Scientist: The target is an addiction module antitoxin from Cyanobacteriota, or possibly one domain of it: MPNESPLVNIDLSPESKRNLRDLAKRYRNIRSDIEPVIEQIQVGDFIGDRISGLGEEYRIYKVRVKNSNIQKGKSGGYRLIYQVESPTSVLLLTIYSKSDQEDLTANDILDIINQV

The starting design is a minibinder of 70 residues: NEEEEVEEDEAAIQEAAKGLPDEDANEYGLFFLLGLQQIKGAGYSKAERKALRKQLKQEFLAEIEAKKAQ

Where do they meet?

Colleague: The binder's second helix lies against a helical face of the target and reaches a neighboring strand. Binder L30, F31, L33 and L34 form a nonpolar middle, covering target residues such as L12, L20 and I34. At one end, binder D22, N26 and E27 meet the basic stretch from target R21 to R28. At the other, binder Q37, Q38, K40 and G41 reach target Q42 and the segment from L7 to I10. All the structures and outcomes here are computed predictions, with no experiment to confirm them.

Scientist: The start is our incumbent, the best design so far, against which each change is judged. What does F to L at position 31 do?

Colleague: It is predicted to diminish binding greatly. Binder F31 rests against target K17, L20 and R21, whereas the leucine variant has no reliable placement on the target. A shorter, branched side chain may fail to reach across that patch.

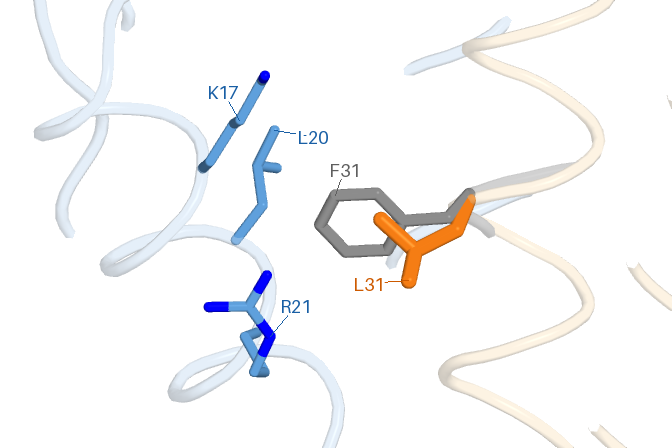
F to L at position 31 is overlaid on the earlier design's pose, with the old side chain gray, the new one orange, and target K17, L20 and R21 blue. Here and below, any dashes link polar atoms that lie close in one sampled model; the text counts only contacts that most of the models share.

Scientist: And D to E at position 22?

Colleague: That is computed to be about neutral, so D22 stays. Either acid forms a salt bridge with target R28. The longer glutamate also lies against that arginine, to no evident benefit.

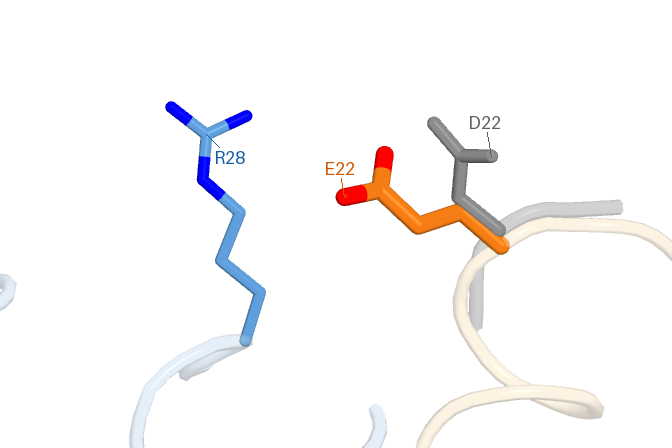
D to E at position 22 is shown with target R28.

Scientist: How does L to F at position 30 fare?

Colleague: It is computed to be strongly unfavorable. Binder L30 nestles among target L20, R31 and I34. With phenylalanine the binding arrangement becomes uncertain, perhaps because a rigid ring is too bulky for that space.

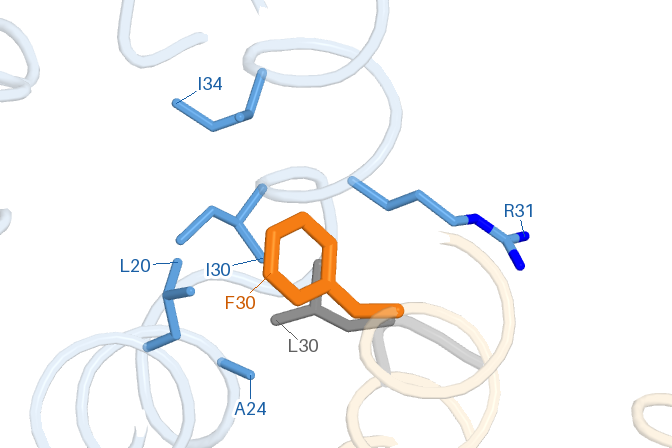
L to F at position 30 is shown among target L20, A24, I30, R31 and I34.

Scientist: What about K to S at position 40?

Colleague: This change is predicted to diminish binding. Binder K40 leans on L7 in a target loop, probably using the hydrocarbon part of its side chain. Serine would lack that reach, though the variant's placement is too doubtful to confirm it.

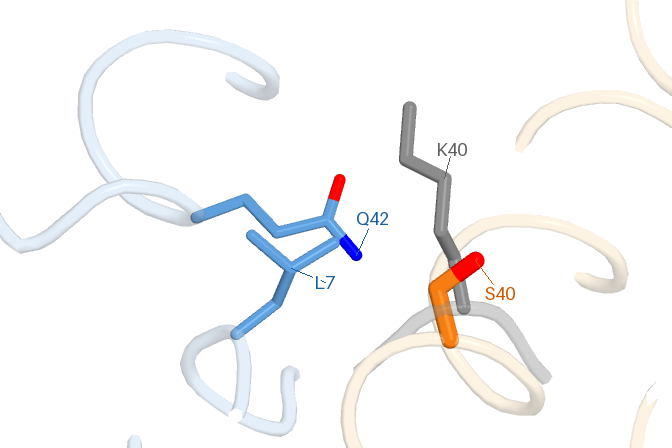
K to S at position 40 appears with target L7 and Q42.

Scientist: The next round pairs N to Y at position 26 with E to W at position 27. What happens?

Colleague: Together they are predicted to diminish binding sharply. Binder N26 hydrogen bonds to the backbone of target A24 and Y27, and binder E27 forms a salt bridge with target R21. Large aromatics could disrupt both interactions, but no dependable complex emerges, and the loss cannot be assigned to either change alone.

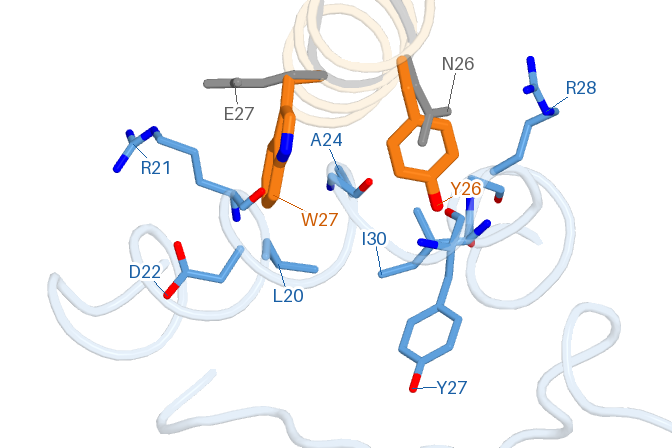
N to Y at position 26 and E to W at position 27 are overlaid on the earlier pose, near target R21, A24, K25, Y27 and R28.

Scientist: What comes of A to G at position 42?

Colleague: It is computed to be favorable, and this variant becomes the incumbent. Both alanine and glycine only graze N9 on the target's strand, so the contacts do not explain the gain.

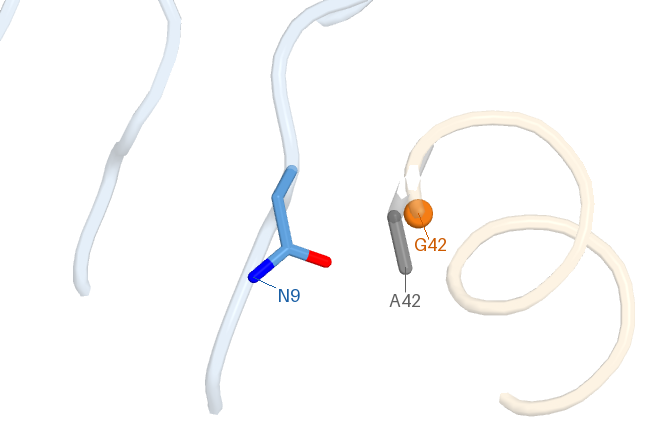
A to G at position 42 is shown beside target N9.

Scientist: And K to T at position 40?

Colleague: Threonine is predicted to diminish binding greatly. The incumbent's K40 lies against target L7, while the variant cannot be placed with confidence. As with serine, a short polar side chain may not reach that leucine, and threonine's branching near the backbone may also suit the helix poorly.

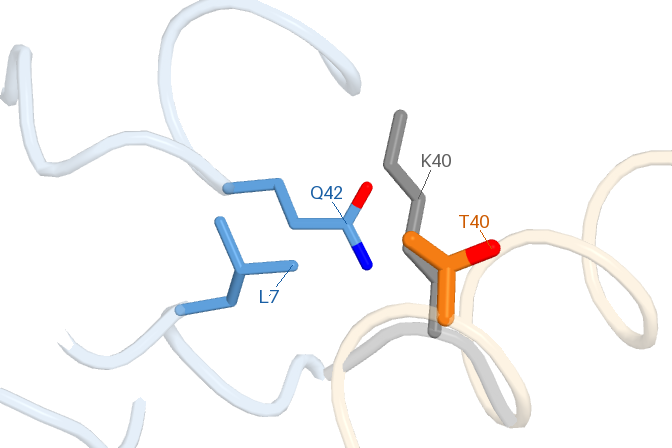
K to T at position 40 is shown with target L7 and Q42.

Scientist: In the binder's first helix, what does E to Q at position 10 do?

Colleague: Predicted binding is essentially unchanged, and E10 remains. The glutamate forms a salt bridge with target R31 but also sits near the like charge of target E35. Glutamine only brushes both, so losing an attraction and a repulsion together may even out.

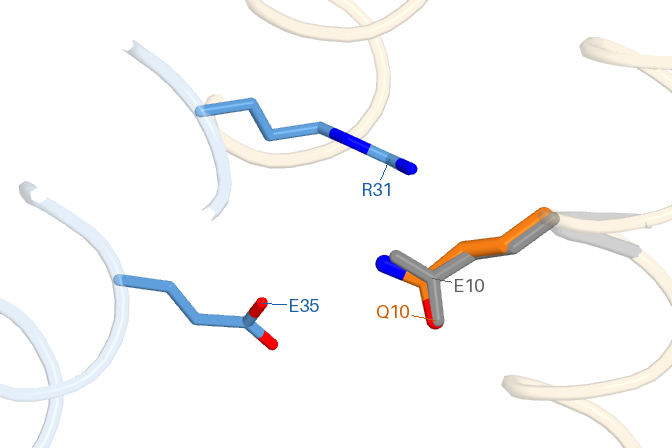
E to Q at position 10 appears with target R31 and E35.

Scientist: What about L to D at position 30 together with G to H at position 41?

Colleague: The pair is computed to be highly unfavorable. In the incumbent, L30 sits against target L20 and R31, and G41 skims target L7, V8, N9 and Q42. Aspartate may put a charge in a nonpolar spot, and histidine may crowd a close approach. The variant has no trustworthy pose, and either change could be responsible.

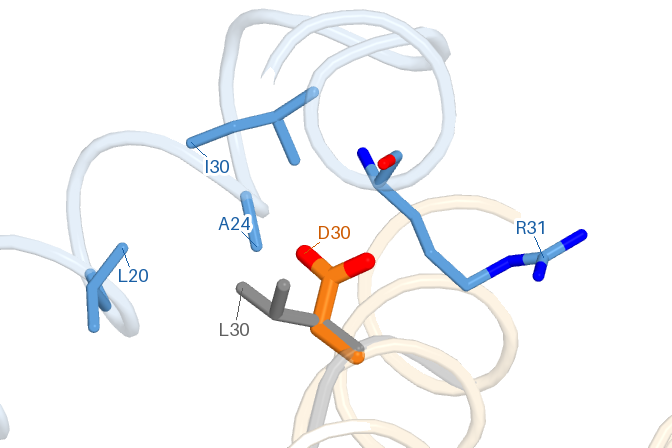
L to D at position 30 is overlaid on the earlier pose, with target L20, A24, I30 and R31.

Scientist: And L to Y at position 30?

Colleague: It is predicted to diminish binding by a wide margin. Leucine's fit against target L20 and R31 gives way to an uncertain pose. Taken with phenylalanine, this suggests that the site has little room for an aromatic ring.

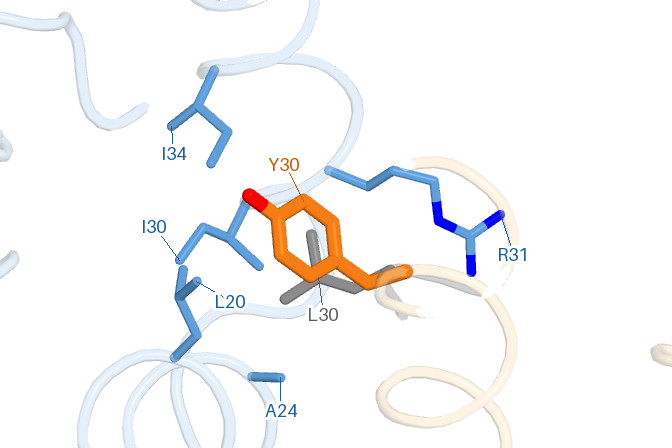
L to Y at position 30 is shown among target L20, A24, I30, R31 and I34.

Scientist: How does F to M at position 31 turn out?

Colleague: Methionine is predicted to boost binding and is carried forward. It keeps contact with target K17 and R21, though not L20. Elsewhere, binder E27 gains a salt bridge with target K25, binder L30 meets target A24, and binder L34 meets target L12. Binder E10 is no longer close to target E35, while binder Q37 stops resting on target I38 and Q42. A flexible, unbranched side chain may offer reach that leucine lacks while letting the helix settle differently.

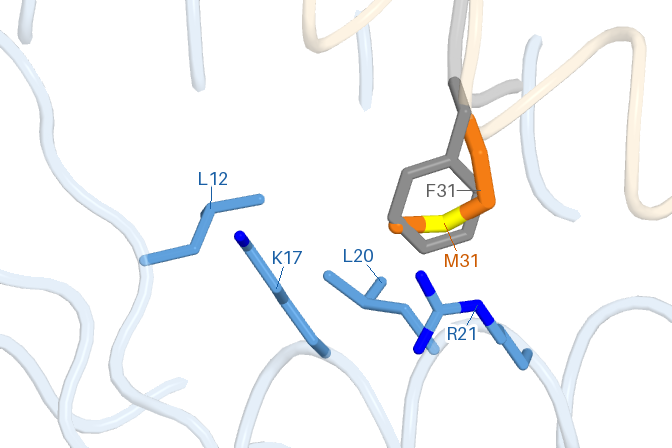
F to M at position 31 is shown with target L12, K17, L20 and R21.

Scientist: What does G to Q at position 42 give?

Colleague: The computed effect is unfavorable. Glycine hardly meets target N9, whereas glutamine lies against it and forms a hydrogen bond, so the added contacts do not account for the loss. Since glycine also outranks alanine, this spot may simply prefer no side chain.

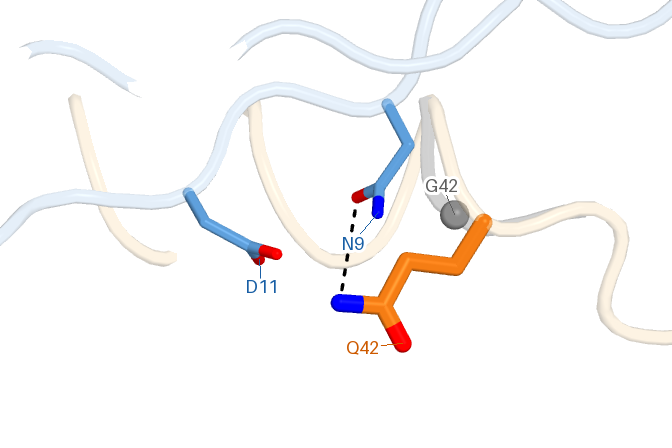
G to Q at position 42 appears beside target N9 and D11.

Scientist: And N to H at position 26?

Colleague: That is predicted to diminish binding severely. Histidine still lies against target R28, but asparagine's hydrogen bonds to the backbone of target A24 and Y27 are gone. The ring probably cannot reproduce the geometry of the small amide.

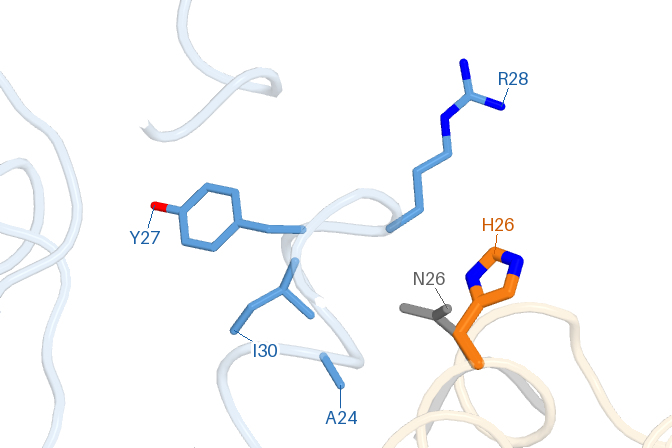
N to H at position 26 is shown with target A24, Y27, R28 and I30.

Scientist: This round combines E to P at position 23 with Y to F at position 28. What is the result?

Colleague: The combination is computed to be favorable, and both changes enter the incumbent. Binder P23 touches target K25 as the glutamate does, and neither aromatic at binder position 28 makes lasting contact with the target. Proline may steady the beginning of the helix, but the contacts reveal no cause, and neither change can take the credit alone.

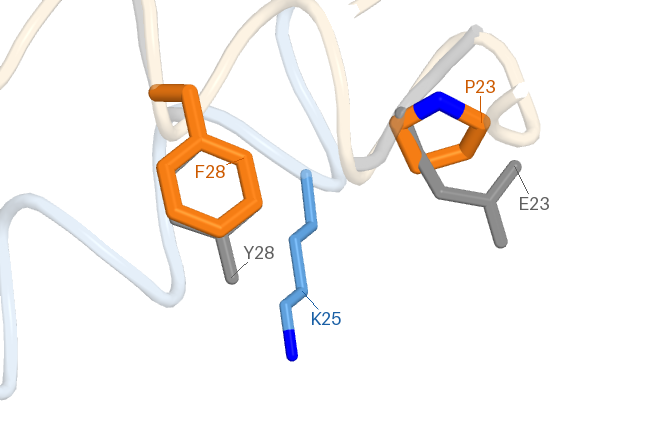
E to P at position 23 and Y to F at position 28 are shown with target K25.

Scientist: What about Q to K at position 37?

Colleague: It is predicted to boost binding, giving a new incumbent. The backbone hydrogen bond from this position to target Q42 persists, and lysine adds packing against target E35 and I38 and salt bridges with target E35 and E39. Its hydrocarbon stem and positive tip seem well matched to a nonpolar residue bordered by acids.

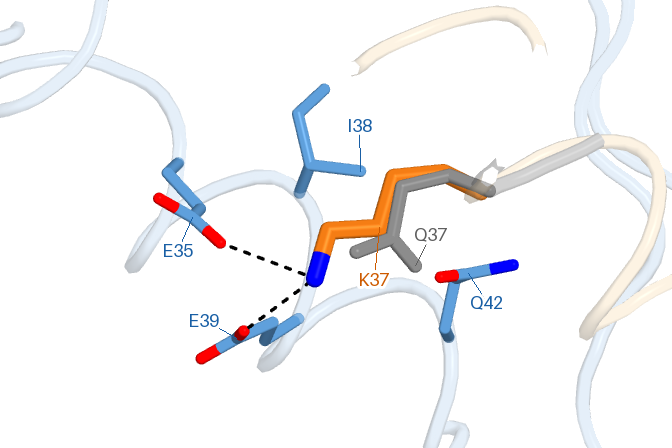
Q to K at position 37 is shown with target E35, I38, E39 and Q42.

Scientist: How does N to E at position 26 compare?

Colleague: Glutamate is computed to be unfavorable. It loses the hydrogen bonds to the target backbone and makes only glancing contact with target A24 and R28. Binder K37 gains packing against target E39, which apparently does not compensate.

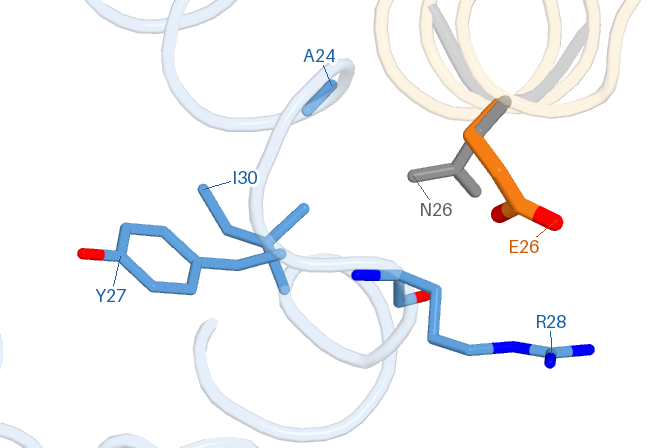
N to E at position 26 appears with target A24, Y27, R28 and I30.

Scientist: And N to D at position 26?

Colleague: It is predicted to diminish binding greatly. Aspartate forms a salt bridge with target R28 but gives up the backbone hydrogen bonds to target A24 and Y27. It is nearly asparagine's shape yet cannot donate a hydrogen bond, which points to the amide's donor group as the important feature. Other shifts may contribute: binder E27 loses its hold on target K25, and binder Q38 trades its hydrogen bond to the backbone of target I10 for one to target D11.

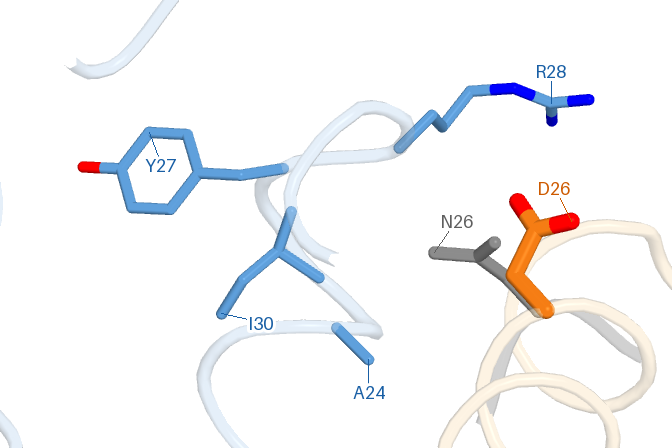
N to D at position 26 is shown with target A24, Y27, R28 and I30.

Scientist: What happens with L to A at position 33?

Colleague: The change is computed to be roughly neutral, so L33 is retained. Leucine covers target R31 and E35, while alanine reaches only R31, and binder K37 picks up packing against target E39. Leucine's extra bulk seems to add little here.

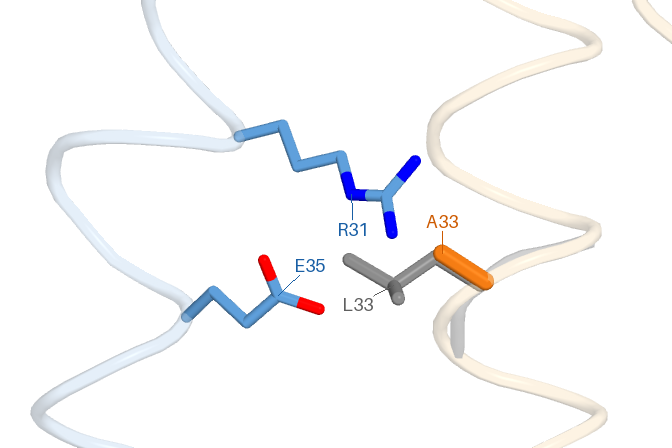
L to A at position 33 appears with target R31 and E35.

Scientist: And D to E at position 9?

Colleague: Predicted binding stays about level, and the incumbent keeps D9. Neither acid at this position in the first helix has a consistent contact with the target, and the charge is the same.

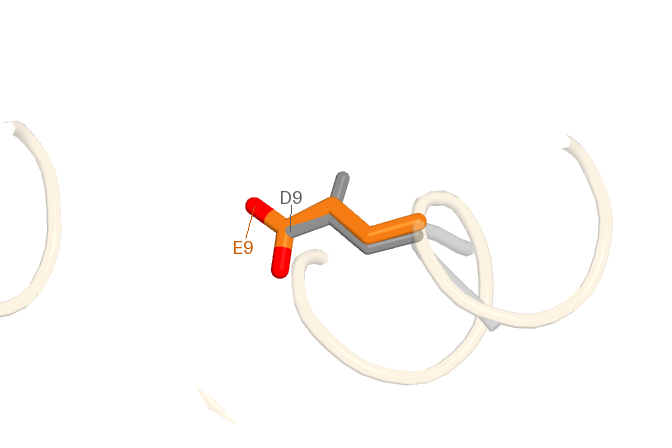
D to E at position 9 is shown with no target residue near enough to draw.

Scientist: Which design is best overall?

Colleague: It is the one carrying E to P at position 23, Y to F at position 28, F to M at position 31, Q to K at position 37 and A to G at position 42. Together these are predicted to boost binding greatly over the start, with a confidently modelled interface.

Its sequence is: NEEEEVEEDEAAIQEAAKGLPDPDANEFGLMFLLGLKQIKGGGYSKAERKALRKQLKQEFLAEIEAKKAQ

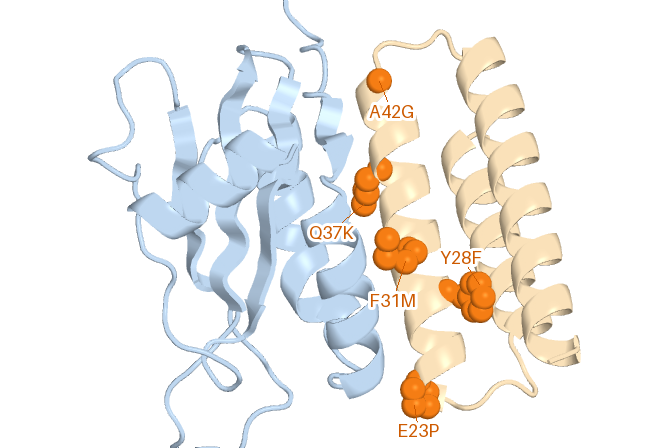
The whole final complex shows the target in pale blue and the binder in pale orange, with side chains that differ from the start as orange spheres.

Scientist: So what does this target want from a binder?

Colleague: The predictions favor a helix with a closely fitted nonpolar middle and specific polar contacts on either side. In the middle, they favor leucine at binder position 30, against target L20, A24, I30, R31 and I34, and methionine at position 31, along target K17 and R21. On one side, they favor asparagine at binder position 26 for hydrogen bonds to the target backbone. Beside it, binder E27 pairs with target R21 and K25, though it is never changed alone.

On the other side, they favor lysine at binder position 37 facing target E35 and E39, a long side chain such as lysine at position 40 against target L7, and glycine at position 42. Binder Q38 and G41 hydrogen bond to the backbone of the target's strand, although no round isolates their worth. Binder P23 and F28 are favored as a pair, while positions 9, 10, 22 and 33 tolerate the changes tried.

The predictions argue against aromatic rings at binder position 30, leucine at 31, short polar residues at 40, and alanine or glutamine at 42. They also disfavor histidine or an acid at 26, where even a new salt bridge does not appear to replace the hydrogen bonds to the target backbone.